Substitutions in a minibinder against Spartinivicinus gamma-glutamylcyclotransferase

Target, gamma-glutamylcyclotransferase (possibly a single domain): MSVPRLQQRIGEANLVDIVKLTSYQLRFHKRGMDGSGKCDAYYTGNSTDFVWGTIYQLGASHKHQLDKIEGLGKGYLDKIVRVISPQGKKYDAVMYYAICIDGSLIPFDWYKMHVVYGARSAGLPSDYLQMIESVRTIKDANIYRTHQELLIYN

Starting binder: SEEEELRELIEELVEDLKELAEELEEDESPAAQSRARSATAIKGWAASEARYLESEDSLRELYETGKELLEDLAAGDDSDEEVRIIAFPNPFN

The predicted pose of the binder on its target:
């Protein structure tokens, strides 16, 4: 989630920190309503696996708004995890995880652009960013949707 | 048709959200300004989603969700409890 996209969804974005969650791997295998793959932090149990993420602080009403817009309970669930910043600061935070998974799914190019923008603007490590940029994508046949999704970066 | 009726209801919802946002923007308090931004965001989301949703079930769900959000926002509480979330970087749709 980029800051502009979160602001578009709930009208507020308070980025607090970046964090690393071990034993998880970034996947694009969550089934989207549009037939494309969406992000998931997938638990692998392998201590050499990790995902980088961003911590946002929200009011409970804003989280409620985000939950409804994003379909909590209809493709994602949430749980509390403990995560650590590069400086060793620890947080307890809510993460969302996918419950509708299909390994054959491929993300749209505009969706990956949101992920890339969020990772770059948050200052995530460059080798992690290169991994994200290498993810295969497909074009969205709905050119109106592609245009509308990317307007926030112009 | 049912689709046409749902699209009309969604248009009314979008207008109601616009009016709520304008009313909230007149209050200079930080809480009212925050709620105004929320109303504007929900309005934009509902209008945008309606443009490419094609099934009656998805339009109904959009309307029902948007209506609930409007009602929750109109009844809002200025003293929200803080919550932290993590995005990886985008775990959502």
């Amino acid at each position: 989630m980029s800051v502009p996209r979160l602001q578009q969804r709930i009208g507020e974005a308070n980025l607090v920190d970046i964090v690393k969650l071990t034993s998880y791997q970034l996947r694009f295998h969550k089934r989207g309503m549009d037939g494309s793959g969406k992000c998931d932090a997938y638990y692998t149990g392998n201590s050499t696996d990790f995902v980088w993420g961003t911590i946002y602080q929200l009011g409970a009403s804003h989280k409620h708004q985000l939950d409804k817009i994003e379909g909590l309970g209809k493709g994602y669930l949430d749980k509390i995890v403990r995560v650590i910043s590069p400086q060793g600061k620890k947080y307890d935070a809510v993460m969302y995880y996918a419950i509708c998974i299909d390994g054959s799914l491929i993300p749209f190019d505009w969706y990956k652009m949101h992920v890339v923008y969020g990772a770059r603007s948050a200052g995530l490590p460059s080798d992690y960013l290169q991994m994200i940029e290498s993810v295969r994508t497909i074009k969205d046949a709905n050119i109106y949707r592609t245009h509308q999704e990317l307007l926030i970066y112009n | 048709s049912e689709e046409e009726e749902l699209r009309e209801l969604i248009e009314e919802l979008v207008e109601d959200l616009k009016e709520l946002a304008e009313e909230l923007e007149e209050d200079e308090s930080p809480a009212a300004q925050s709620r105004a931004r929320s109303a504007t965001a929900i309005k934009g989301w509902a209008a945008s989603e309606a443009r490419y949703l094609e099934s009656e079930d998805s339009l109904r769900e959009l309307y029902e969700t948007g209506k609930e959000l409007l009602e929750d926002l109109a009844a809002g509480d200025d003293s929200d409890e803080e919550v932290r979330i993590i995005a990886f970087p985008n775990p959502f749709n």

All structures and binding effects here were predicted from computer models, not measured.

1. Carrying V83F+I85N+I86V+N93Q, the binder was predicted to be weaker than the template (the best design so far, initially the starting one). Its strand slipped by one residue: Val86 took over Ile85's backbone pairing with target Tyr56, and Asn85 landed against target Ile55 and Ala93. Polar Asn may have been unsuited to Ile85's greasy site beside target Leu58 and Tyr96, though no substitution was tested alone.

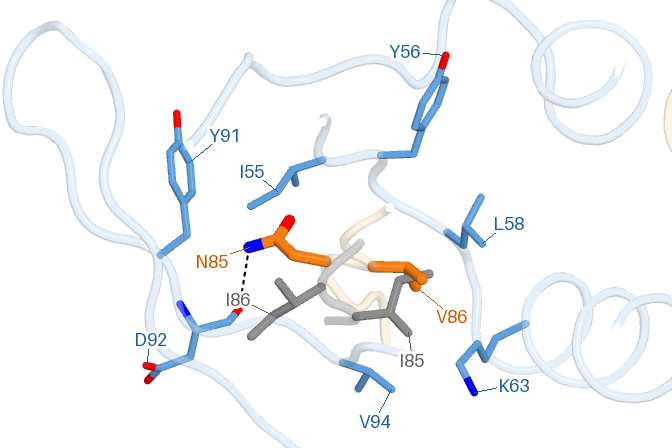
I85N and I86V near target Ile55, Tyr56 and Leu58, with the old binder laid onto the new pose (old side chains gray, new orange, target blue). Only one of the repeated predictions is pictured each time, with dashes for its possible hydrogen bonds; only those that persist from model to model count as bonds in the text.

2. For F92H, the computed verdict was detrimental. Phe92, in the binder's tail, had nestled among target Met1, Leu66, Glu70, Tyr76 and Tyr96, whereas the mutant could not be docked reliably. This largely hydrophobic site probably preferred phenyl to the smaller, polar imidazole.

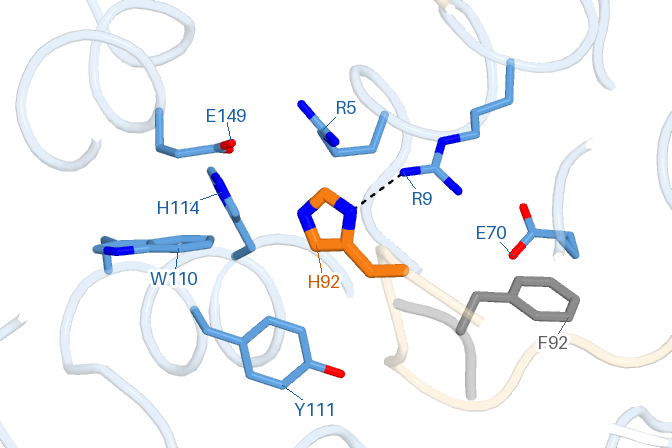
F92H with target Arg5, Arg9, Glu70 and Tyr111.

3. Introducing T65I gave tighter predicted binding, and this mutant became the template. Both side chains leaned from the binder's third helix onto target Lys68, but Ile plausibly made a better partner for the lysine's hydrocarbon stem. Farther away, binder Asn90 picked up contacts with target Asp40, Ala41 and Tyr76.

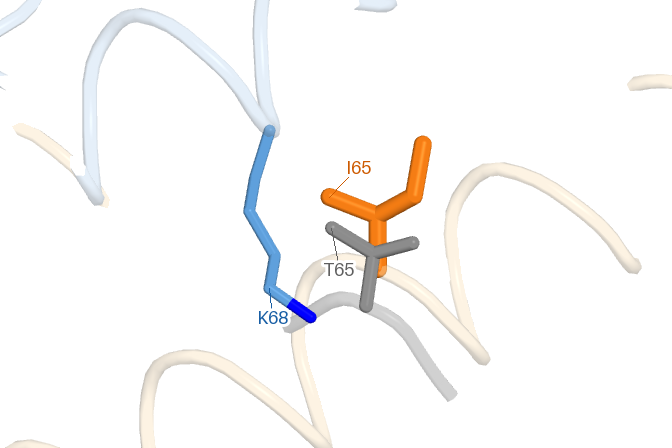
T65I beside target Lys68.

4. Compared with the template, R37Y+A41G+I65L showed a large loss of predicted affinity. Binder Arg37 had formed a salt bridge with target Glu12, while Ala41 touched target Ile10 and Ile65 target Lys68. No dependable complex emerged. Losing the charge, or loosening the second helix with Gly, could have contributed.

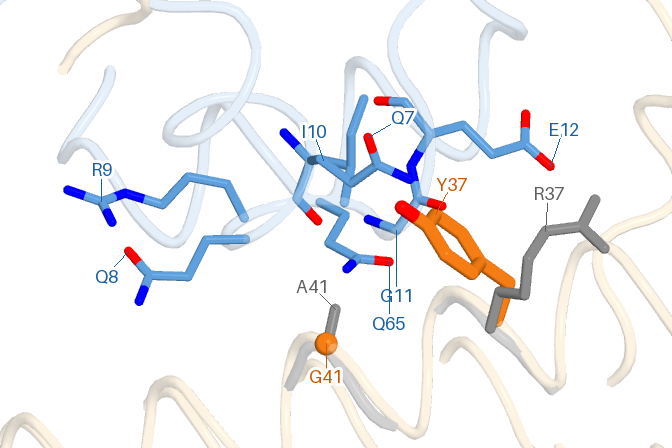
R37Y and A41G near target Ile10, Gly11 and Glu12, with the mutant laid onto the earlier design's pose.

5. With Y52G+V83Y+N93M, the binder was probably weaker than the template. Gly52 gave up the ring that had rested on target Tyr144 and Arg145, leaving only backbone hydrogen bonds. Met93 lost Asn93's hydrogen bonds to target Arg5, Lys30 and Glu70. Tyr83 kept its strand pairing with target Leu58, so the other two looked the likelier causes.

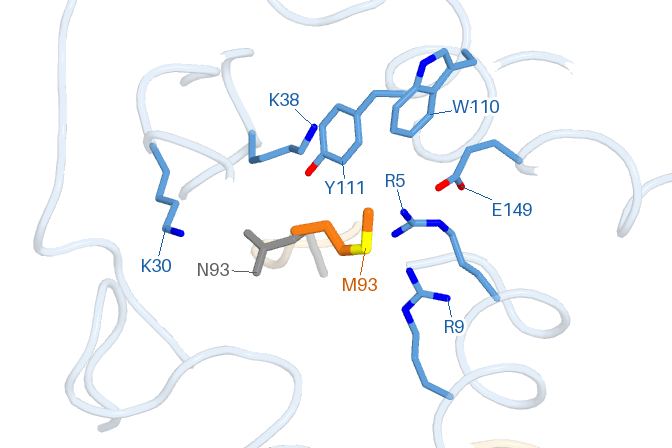
N93M with target Arg5, Arg9 and Lys30.

6. The modelled verdict on A41I+I85F+A87S was strongly detrimental, with no trustworthy pose. Binder Ala41 had sat against target Ile10, while Ile85 and Ala87 paired through their backbones with target Tyr56 and Thr54. Extra bulk at 41 or 85 may have crowded these close contacts.

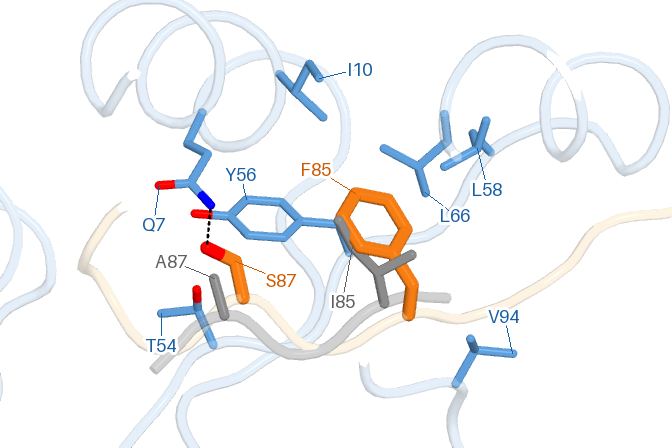
I85F and A87S near target Thr54, Tyr56 and Leu58.

7. Introducing S34N+A41V+Y52F+E82Q made predicted binding much looser. Asn34 lost Ser34's hydrogen bond to target Glu12, and binder Arg37 lost its salt bridge there too. Val41 touched target Arg9 as well as Ile10, perhaps displacing the helix. Phe52 stayed against target Tyr144 and Arg145, and Gln82 against target Gln57.

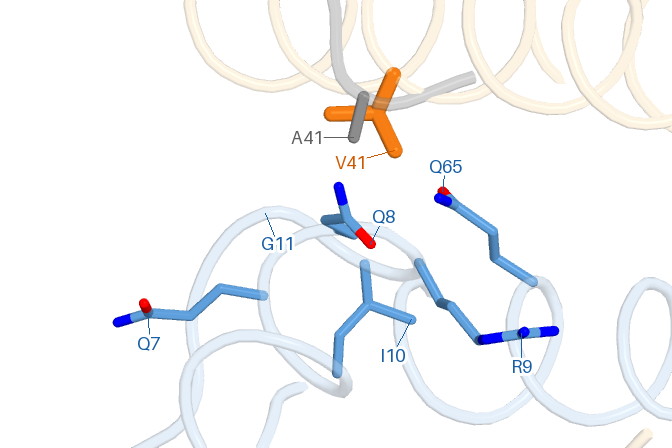
A41V with target Arg9 and Ile10.

8. Relative to the template, L17F+A46L+S79D+R84K gained predicted affinity, and all four were carried forward. Only Lys84 steadily touched the target. It kept Arg84's packing on target Ile55, Tyr91 and Ala93 and its hydrogen bond to target Gln57, and now also lay against that glutamine. Binder Tyr52 and Asp80 gained hydrogen bonds to target Glu149 and Ser61, respectively. The other three substitutions might have helped indirectly.

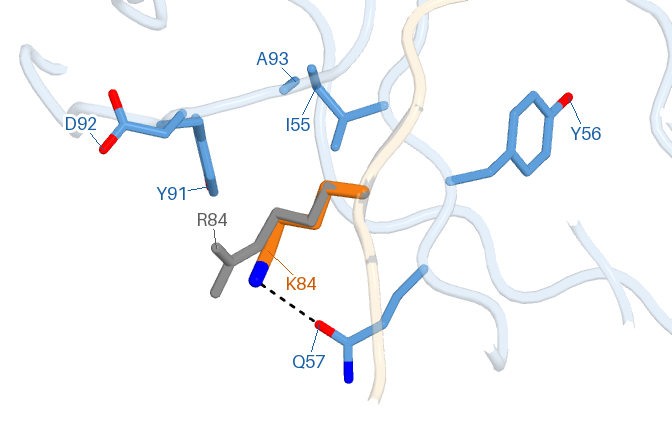
R84K with target Ile55, Gln57, Tyr91 and Ala93.

9. Carrying S48T+R51G+N90Q, the binder was probably stronger, and it became the template. Asn90 had been touching target Met1; the longer Gln90 reached target Asp40 and Tyr96 and hydrogen-bonded to the latter's backbone. Gly51 surrendered Arg51's grip on target Tyr144, while binder Tyr52 gained packing on target Gln148 and Glu149. Position 48 made no lasting contact either way. Gln90 was a plausible, unproven source of the gain.

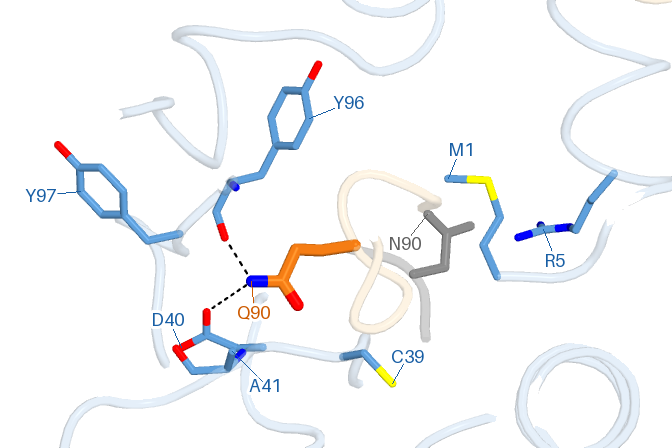
N90Q with target Met1, Asp40 and Tyr96.

10. For S34H+L69Q+I85L, the computed verdict was strongly detrimental, and the binder's placement became uncertain. Ser34 had hydrogen-bonded to target Glu12, Leu69 had covered target Gln65 and Lys68, and Ile85 had fitted against target Leu58, Lys63 and Tyr96. Leu favors strands less than Ile does, but the two helix substitutions could equally have been responsible.

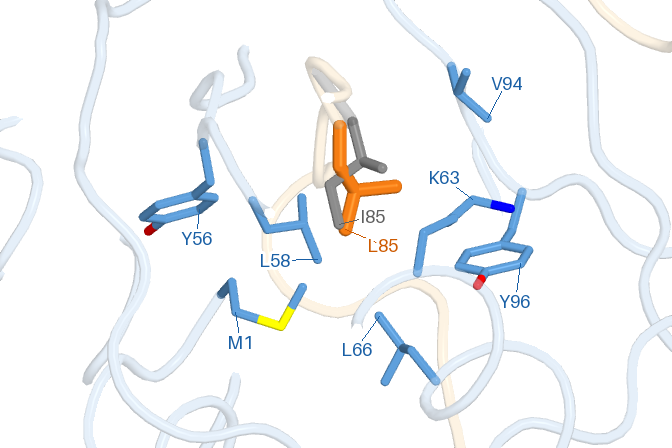
I85L with target Leu58, Lys63 and Tyr96.

11. Introducing R37E+I42F+E61W loosened predicted binding sharply. Two salt bridges disappeared: Glu37 let go of target Glu12, which presumably repelled it, and Trp61 merely lay against target Met33 and Lys74, where Glu61 had paired with the lysine's charge. Phe42 added target Ile69 to its contact with target Gln65, but the new packing apparently did not compensate.

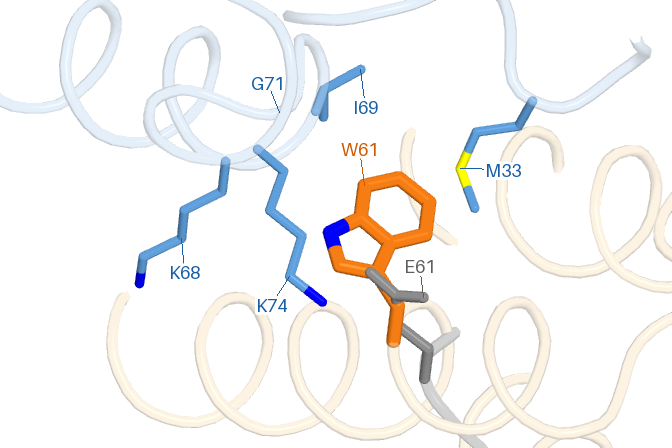
E61W with target Met33 and Lys74.

12. Compared with the template, D72F showed essentially no change in predicted affinity and was not kept. Asp72, on the third helix, had hydrogen-bonded to target His64; Phe72 rested on that histidine and target Ser61. Packing seemingly made up for the lost bond.

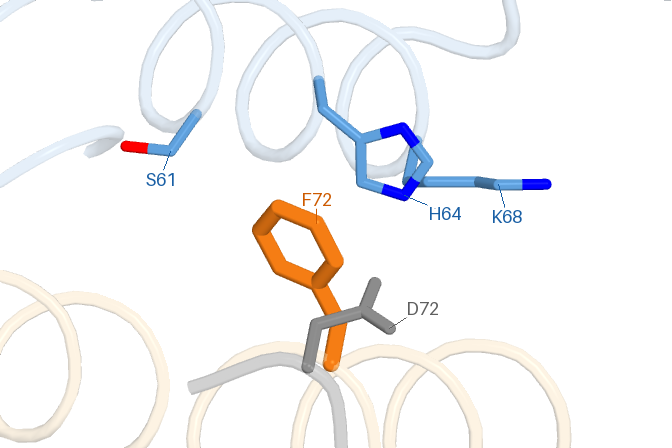
D72F with target Ser61 and His64.

13. With R37Y+I65V+E81N, the binder was probably much weaker than the template. Tyr37 still touched target Gly11 but could not replace the salt bridge to target Glu12, and binder Ser38 and Ala41 lost hold of target Ile10. Val65 stayed on target Lys68, and Asn81 kept the backbone bond to target Ala60. As in mutants 4 and 11, the missing arginine was a suspect.

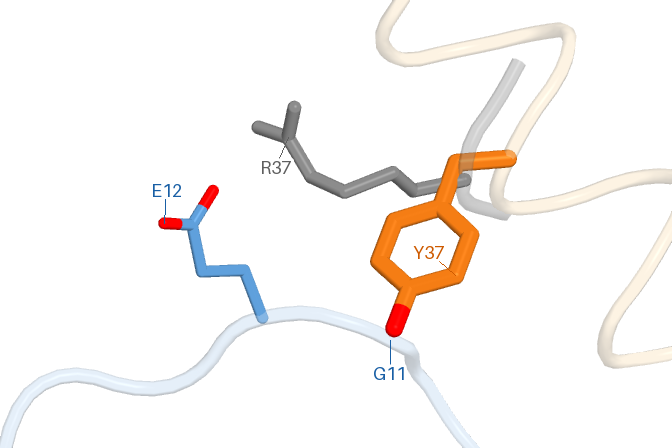
R37Y with target Gly11 and Glu12.

14. The modelled verdict on G51I+I65V+E68G+P89S was strongly detrimental. Ile51 regained contact with target Tyr144, but Gly68 abandoned Glu68's salt bridge to target Lys68, against which the smaller Val65 still leaned. Ser89 touched target Leu26 and Cys39 but lost Pro89's contacts with target Met1 and Val115. A hydroxyl probably suited that nonpolar site poorly, and the tail lost proline's rigidity.

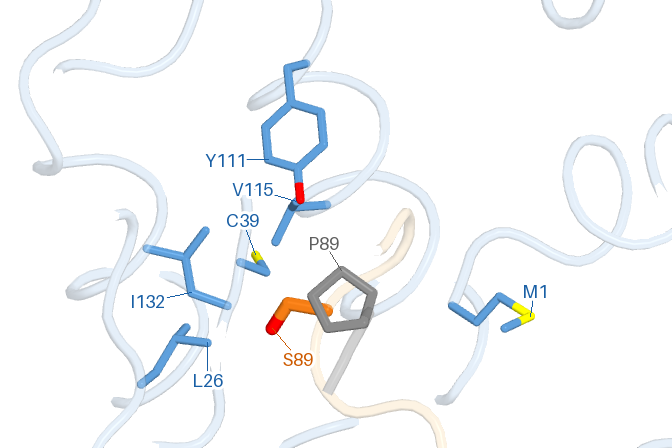
P89S with target Met1, Leu26, Cys39 and Val115.

15. Introducing E64R+V83A+Q90P+N93R gave far looser predicted binding. Ala83 kept its backbone pairing but lost Val83's packing on target Leu58 and Lys63. Pro90 touched only target Met1, forfeiting Gln90's bond to target Tyr96. Arg93 lost Asn93's hydrogen bond to target Lys30, perhaps through charge repulsion. Position 64 remained outside the interface.

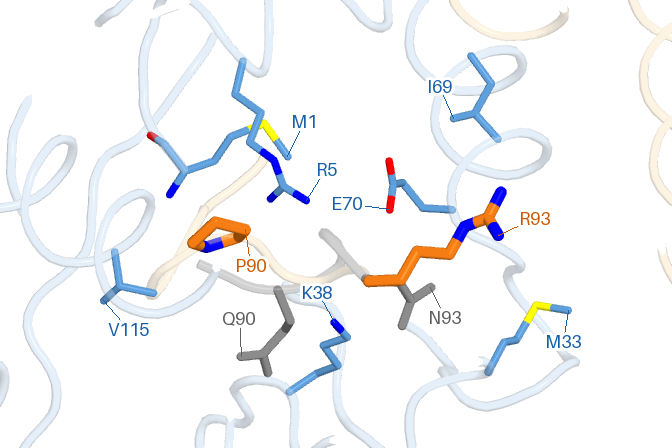
Q90P and N93R with target Met1, Arg5 and Glu70.

16. Relative to the template, A41L+E68W+P89V showed a steep drop in predicted affinity and yielded no credible pose. Leu41 added bulk where Ala41 had met target Ile10, Trp68 removed the charge that paired with target Lys68, and Val89 replaced the ring set against target Met1, Cys39 and Val115. Their effects could not be separated.

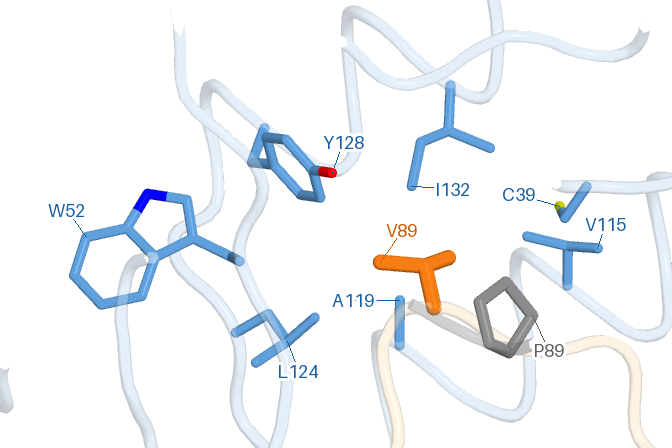
P89V with target Cys39, Trp52 and Val115.

17. Carrying S38V alone, the binder was probably far weaker than the template. Ser38, on the second helix, had hydrogen-bonded to target His62, Gln65 and the backbone of Ile10. Val38 still touched the first two but had no hydroxyl to offer, which likely left those polar groups covered without a partner.

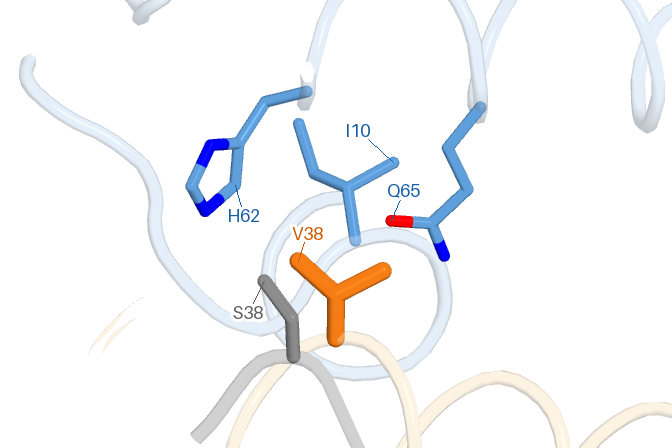
S38V with target Ile10, His62 and Gln65.

The best design overall was mutant 9, combining L17F+A46L+S48T+R51G+T65I+S79D+R84K+N90Q. It was predicted to bind far better than the starting binder, with a confidently modelled interface.

Final binder: SEEEELRELIEELVEDFKELAEELEEDESPAAQSRARSATAIKGWLATEAGYLESEDSLRELYEIGKELLEDLAAGDDDDEEVKIIAFPQPFN

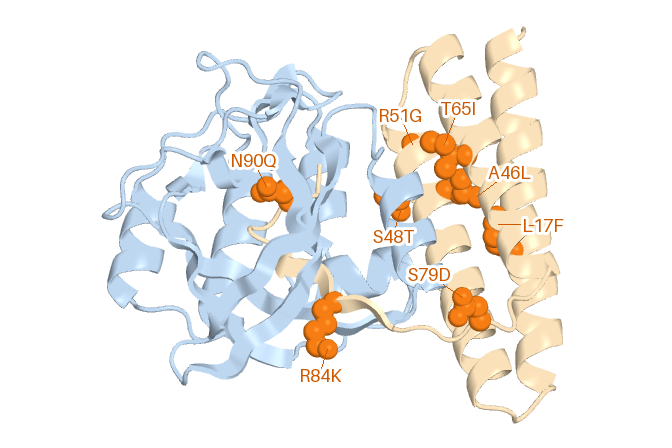
The whole final complex, with the target pale blue, the binder pale orange and the side chains that differ from the start as orange spheres.

The predictions favored a binder whose strand, around positions 83–87, paired with the target's backbone, with branched hydrophobic Val83, Ile85 and Ile86 and the long Lys84. In the binder's tail they favored nonpolar rings at Phe88, Pro89, Pro91 and Phe92, and hydrogen-bonding amides at Gln90 and Asn93. On the helices, they favored small polar Ser34 and Ser38, compact Ala41, aromatic Tyr52, and hydrophobic Ile65 and Leu69 over target Lys68. Binder Arg37, Glu61 and Glu68 supplied opposite charges for target Glu12, Lys74 and Lys68, while position 72 accepted either Asp or Phe.

Single substitutions gave the clearest support for Ser38, Ile65 and Phe92; the other preferences rested on modelled contacts and combined mutants. On that evidence, the things to avoid were removing the hydroxyl at 38, putting a polar ring at 92, adding bulk at 41, breaking the salt bridges and shifting the strand's register.